# Side-chain replacements in a minibinder against a PepSY-like protein

The target is a putative beta-lactamase-inhibitor-like PepSY-like domain-containing protein from the Chryseobacterium group.

Target sequence: MKIRKGLIPMIAASLLLASCEKKVVVQDQTGNETSVSDAPNTTISNNETVQREDLPEPVKSFVDKHYAGTGVAHYELKTIPAMGDRYEVKMNNGAEIDFDKDGNWEEIKDGQGVPDALVPQNILSYVQQNYPGIKIKSIDKDKNKIKVDLLNDIDLEFDSNGTFIRIDK

Starting binder sequence: SLPMAIDEIARFMMSMYKERRRRGLREEDADEIYREGLREIERRYGGFPPEDKRELYRVANMWYEYLMEKARR

All structures and changes in binding here are computed predictions, not measurements.

## E42L

Problem: Glu42, in the binder's second helix, makes no lasting contact with the target. What happens when leucine replaces it?

Solution: Predicted affinity is lower, and the starting sequence remains the working design. The mutant cannot be placed reliably on the target, and the contacts do not explain why.

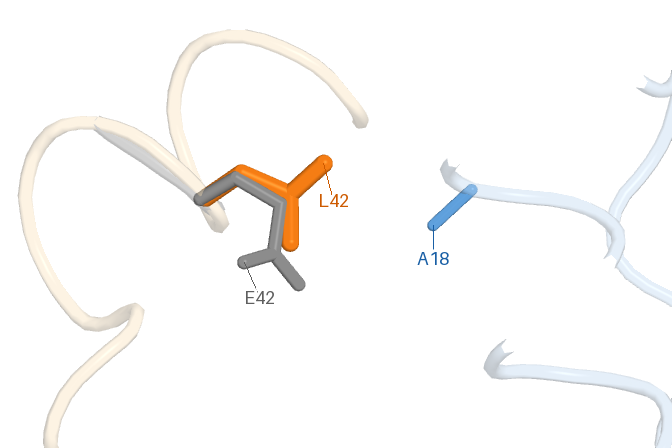
E42L, overlaid on the earlier pose near target Ala18, with the old side chain gray, the new one orange and target residues blue. Dashes in these pictures mark polar contacts in a single prediction; the text counts only contacts that most of the models share.

## D31V, L38M and E69L

Problem: Binder Asp31 forms a salt bridge with target Lys22, Leu38 grazes target Val24, and Glu69 brushes target Ile44, Ser45 and Asn46. How do valine, methionine and leucine, respectively, compare?

Solution: The mutant ranks about the same and is not kept. The binder shifts, and none of the new side chains holds a contact. The old contacts may matter little in this design, or the effects may cancel.

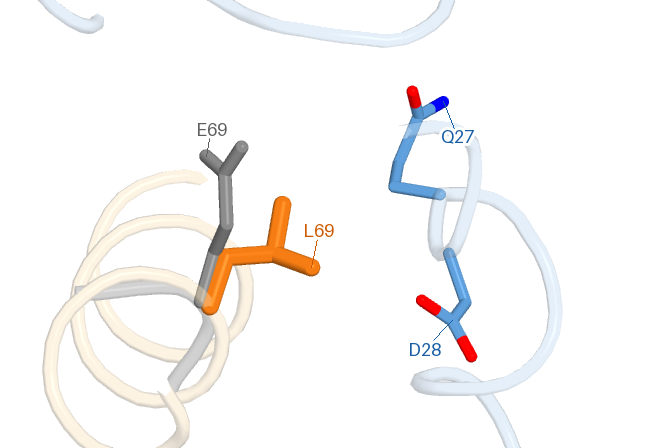
E69L near target Gln27 and Asp28, with the old binder overlaid on the new pose.

## R22K

Problem: Arg22, in the binder's first helix, forms salt bridges with target Asp149 and Asp155. What does lysine, with the same charge, do here?

Solution: The replacement is predicted to strengthen binding and enters the working design. Binder Lys22 pairs with target Asp149, while a shift in pose brings binder Asn61 against target Val36. Lysine's compact charged tip may suit this acidic patch better, though the gain could also come from the repositioning.

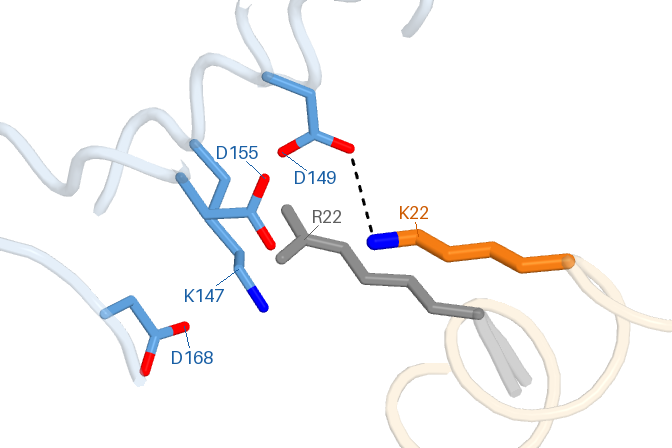
R22K with target Lys147, Asp149, Asp155 and Asp168.

## R11E

Problem: Arg11, also in the first helix, rests against target Lys143. What follows from reversing its charge with glutamate?

Solution: The modelled interaction gets much weaker, with no dependable pose, so Arg11 stays. Glutamate might seem a natural partner for lysine, but target Asp142 is nearby too. Repulsion from that acid and the loss of arginine's long packing surface are plausible causes.

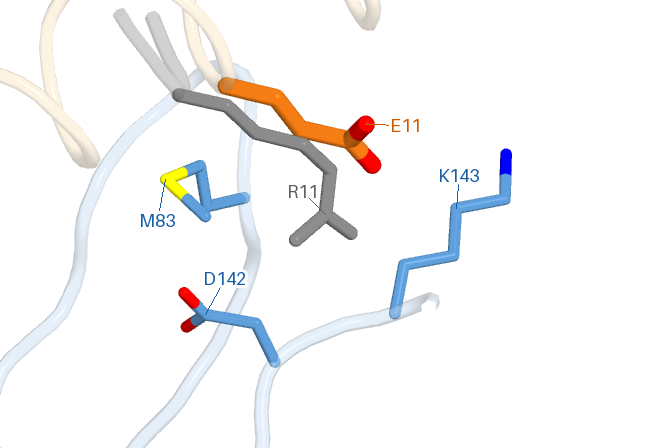
R11E with target Met83, Asp142 and Lys143.

## K70I

Problem: Lys70, in the binder's third helix, hydrogen-bonds to target Asn47. How does nonpolar isoleucine fare in its place?

Solution: This mutant is predicted to bind better and becomes the working design. The contacts offer no clear reason: Ile70 has no steady partner, and in the shifted pose binder Leu38 and Asn61 lose their packing against target Val24 and Val36, respectively. The hydrogen bond appears dispensable.

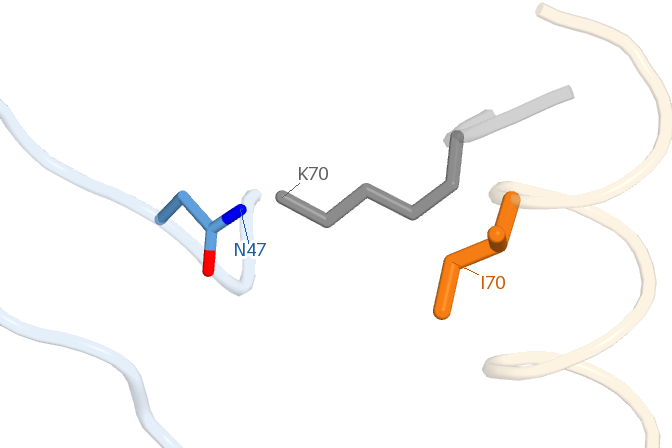
K70I beside target Asn47.

## A10M

Problem: Ala10, in the first helix, sits against target Ala82 and Met83. What is the effect of the longer methionine?

Solution: Predicted affinity is far lower, and alanine is retained. No convincing bound arrangement emerges. The helix probably approaches the target so closely here that a methyl group fits but a long side chain does not.

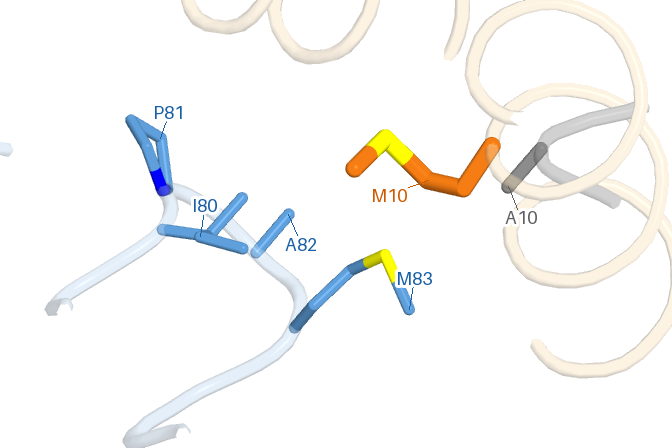
A10M with target Ile80, Pro81, Ala82 and Met83.

## R54A

Problem: Arg54, in the third helix, has no persistent partner on the target. Does trimming it to alanine matter?

Solution: Predicted binding is essentially unchanged, so the working design keeps arginine. In a shifted pose, Ala54 meets target Val26 and binder Tyr57 meets target Leu15. New nonpolar contacts evidently need not bring a net benefit.

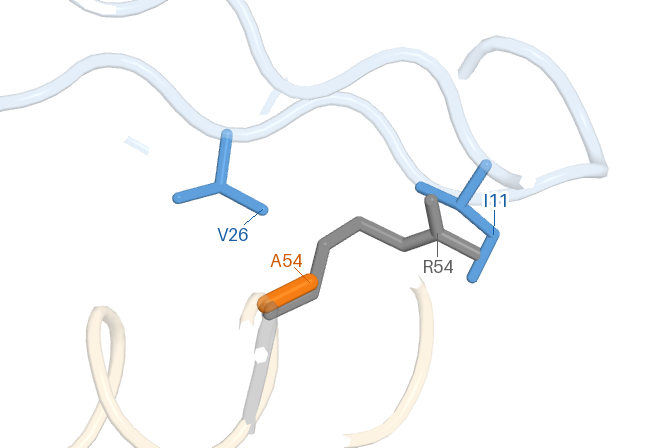
R54A near target Ile11 and Val26, with the old binder superposed on the new pose.

## V59F

Problem: Val59, in the third helix, lies against Ala82 in a target loop. How does phenylalanine, a larger hydrophobic residue, compare?

Solution: The mutant ranks far worse and is dropped. Its position on the target is uncertain. As with methionine at binder position 10, extra bulk beside target Ala82 may prevent the surfaces from closing together.

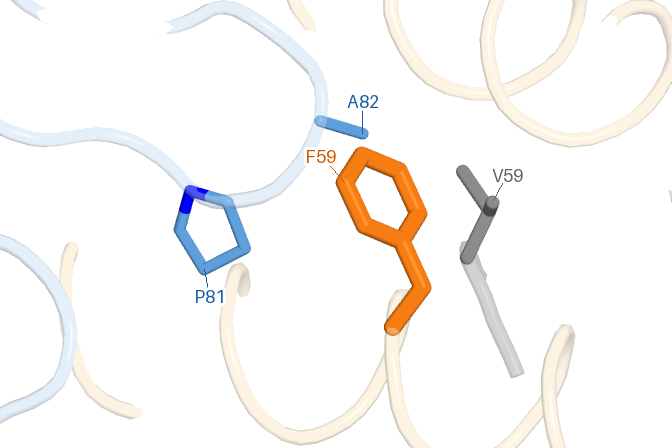
V59F with target Pro81 and Ala82.

## Y66L

Problem: Tyr66, further along the third helix, presses against target Asn46 and Pro81. What happens with leucine there?

Solution: Leucine is predicted to weaken binding sharply, and Tyr66 stays. The mutant has no reliable pose. Although leucine is hydrophobic, it lacks the flat aromatic face that often packs well against proline, which may account for the loss.

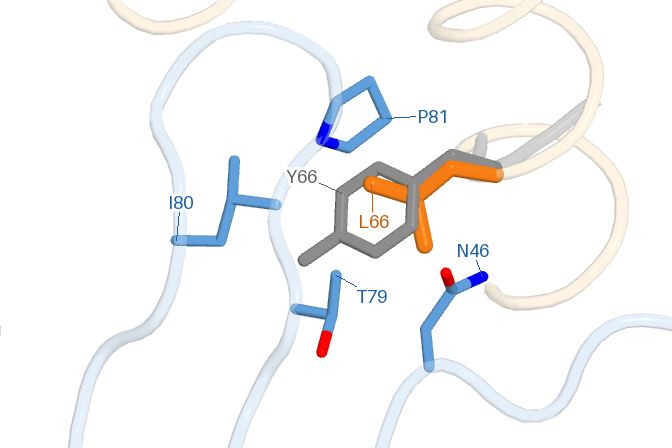
Y66L, overlaid on the earlier pose, with target Asn46, Thr79, Ile80 and Pro81.

## R21Q, D31A and R58E

Problem: Binder Arg21 forms a salt bridge with target Glu107, close to the like charge of target Lys109. Binder Asp31 now touches target Lys2, while Arg58 has no regular contact. What do glutamine, alanine and glutamate, respectively, do together?

Solution: The modelled interaction becomes far weaker, and none is carried forward. No trustworthy pose remains. Losing the Arg21 salt bridge is a reasonable suspect, but this mutant cannot separate that from the other replacements.

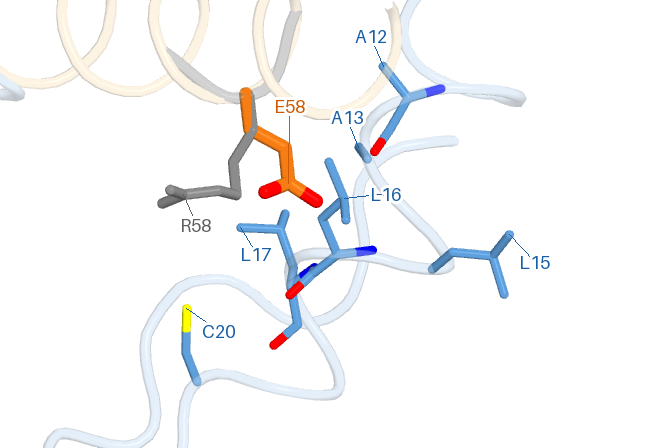
R58E, overlaid on the earlier pose, with target Ala12, Ala13, Leu15, Leu16, Leu17 and Cys20.

## A10G

Problem: The methyl group of binder Ala10 contacts target Ala82 and Met83. What if glycine removes it?

Solution: The mutant is predicted to bind much worse, so alanine again stays. The complex is poorly defined. Glycine probably gives up packing and makes the helix less stable. Together with A10M, this suggests a snug site that needs a small side chain.

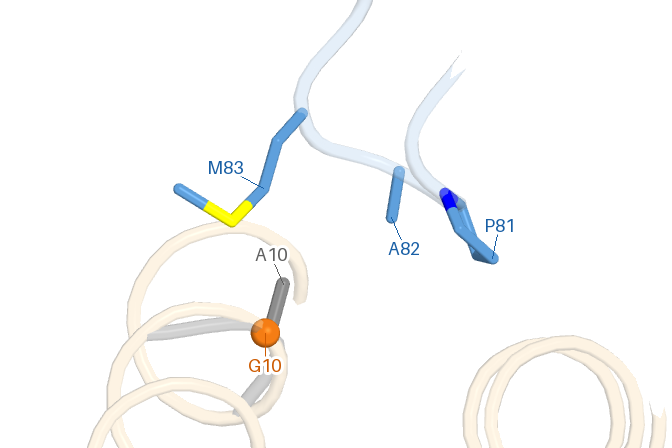
A10G, overlaid on the earlier pose, with target Pro81, Ala82 and Met83.

## K22H

Problem: In the working design, binder Lys22 pairs with target Asp149 and Asp155, near the positive target Lys147. How does histidine perform?

Solution: Histidine ranks worse, and lysine is kept. The binder moves, leaving His22 without a lasting contact, and binder Arg23 draws away from the like charge of target Lys169. Shorter and mostly uncharged, histidine is presumably a poorer partner for the aspartates.

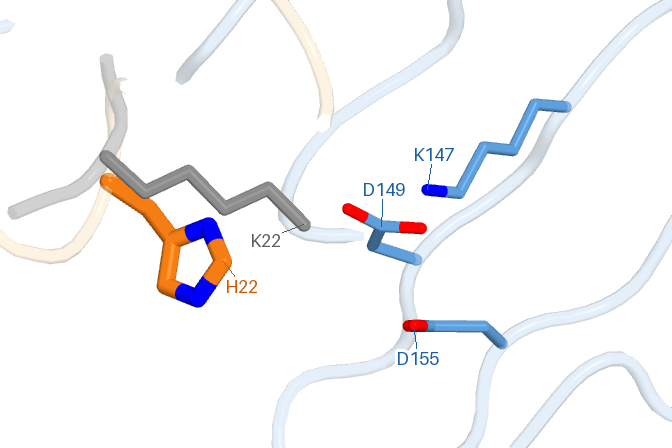
K22H with target Lys147, Asp149 and Asp155.

## R72Q

Problem: Arg72, near the end of the third helix, does not consistently touch the target. What does neutral glutamine change?

Solution: Predicted affinity stays about level, and the replacement is set aside. Gln72 also lacks a partner, although the pose shifts and binder Tyr57 meets target Val26. This position seems to contribute little.

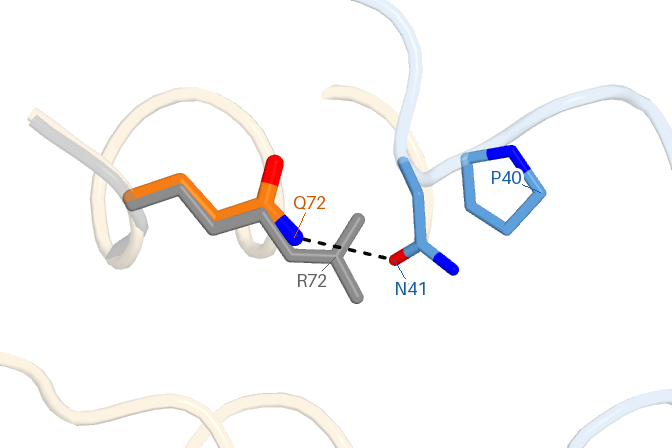
R72Q near target Pro40 and Asn41, with the old binder overlaid on the new pose.

## M62E

Problem: Met62, in the third helix, leans on target Pro81. What happens when charged glutamate takes over?

Solution: The modelled interaction gets stronger, and Glu62 joins the working design. It still contacts Pro81, probably through its methylene groups. As the pose adjusts, binder Tyr66 gains packing against target Ile80, and binder Arg23 leaves target Lys169. These changes may help, although that same separation also accompanies the poorer K22H mutant.

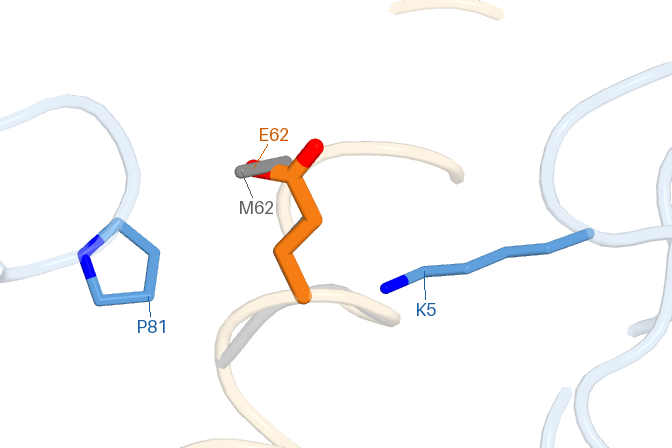
M62E with target Lys5 and Pro81, the old binder superposed on the new pose.

## E40F, E51A and Y64L

Problem: Binder Glu40, in the second helix, and Glu51, in the third, have no stable target contacts, while Tyr64 only skims target Lys22 and Lys23. How do phenylalanine, alanine and leucine, respectively, fare?

Solution: Together they are predicted to weaken binding greatly, and all are discarded. With no reliable pose and such slight contacts beforehand, the cause is unclear, and no single replacement can be blamed.

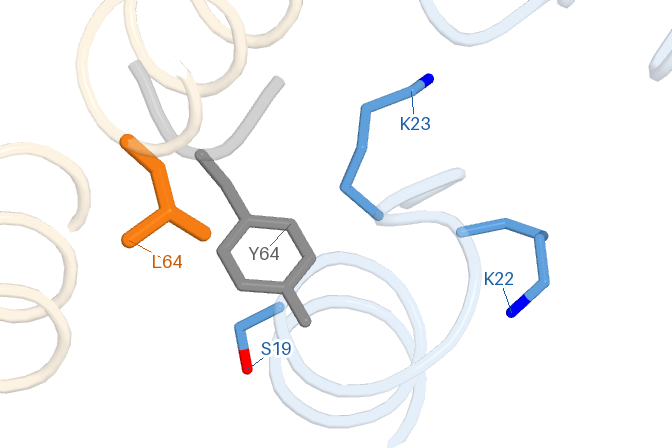
Y64L with target Ser19, Lys22 and Lys23.

## Y34V, E65D and Y66F

Problem: Binder Tyr34, in the second helix, hydrogen-bonds to the backbone of target Val24. In the third helix, Glu65 lightly touches target Lys5 and Lys23, and Tyr66 lies against target Asn46, Ile80 and Pro81. What results from valine, aspartate and phenylalanine, respectively?

Solution: Predicted affinity is much higher, and all three are kept. Val34 has no steady contact, Asp65 forms a salt bridge with target Lys23, and Phe66 preserves the ring's packing while also reaching target Lys78.

In the shifted pose, binder Ala10 regains contact with target Ala82. Binder Arg21 gains salt bridges to target Glu88 and Asp98 and moves clear of target Lys78, while binder Arg11 loses one to target Asp142. Better charge pairing with aromatic packing intact may explain the gain, but the credit cannot be divided among the replacements.

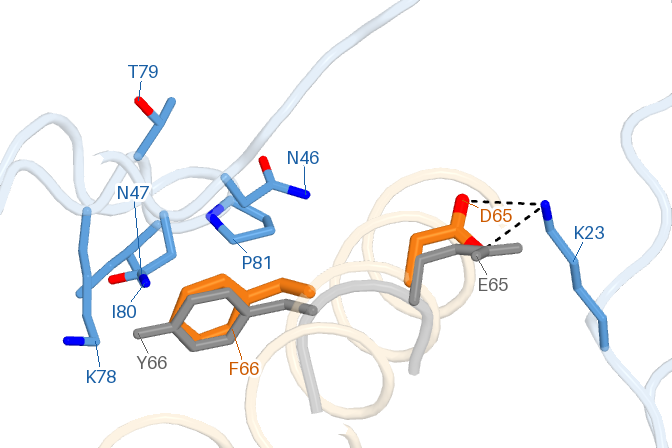
Y66F and E65D with target Lys23, Asn46, Asn47, Lys78, Thr79, Ile80 and Pro81.

## R22K, Y34V, M62E, E65D, Y66F and K70I together

The best design overall carries these replacements. It ranks far better than the start, and its interface is predicted with confidence.

Final binder sequence: SLPMAIDEIARFMMSMYKERRKRGLREEDADEIVREGLREIERRYGGFPPEDKRELYRVANEWYDFLMEIARR

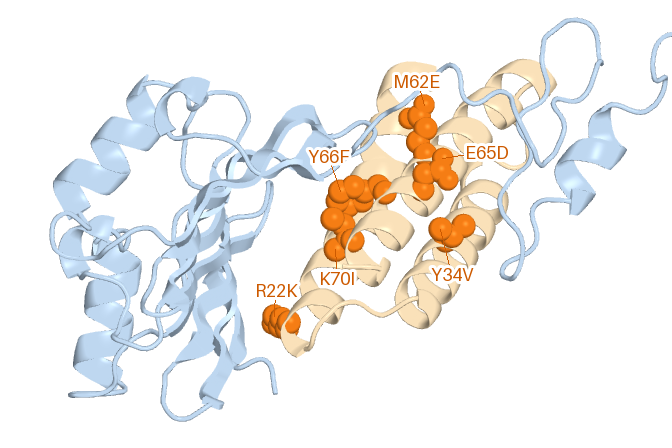
The final complex, with the target pale blue, the binder pale orange and side chains that differ from the start as orange spheres.

## What this target wants from a binder

The predictions favor a close fit around the target stretch from Ile80 to Met83. Binder Ala10 and Val59 are best left compact, and an aromatic ring is preferred at position 66, where the hydroxyl appears unnecessary. Binder Glu62 is favored over methionine beside target Pro81. Binder Met14 and Trp63 also cover this stretch, with Trp63 hydrogen-bonding to the Pro81 backbone, though no mutant tests either.

Along the first helix, the predictions favor long, positive side chains: Arg11 against target Met83 and Lys143, Lys18 at target Asp140, Arg21 among target Glu88, Asp98 and Glu107, and Lys22 at target Asp149. Of these, only positions 11 and 22 are tested alone. In the third helix, Tyr64 and Asp65 meet target Lys23, while Glu69 and Ile70 lie along target Ser45 to Asn47.

The predictions disfavor extra bulk at binder positions 10 and 59, glycine at 10, glutamate at 11, histidine at 22 and leucine at 66. They also disfavor leucine at 42, so a position without target contacts is not necessarily free to change.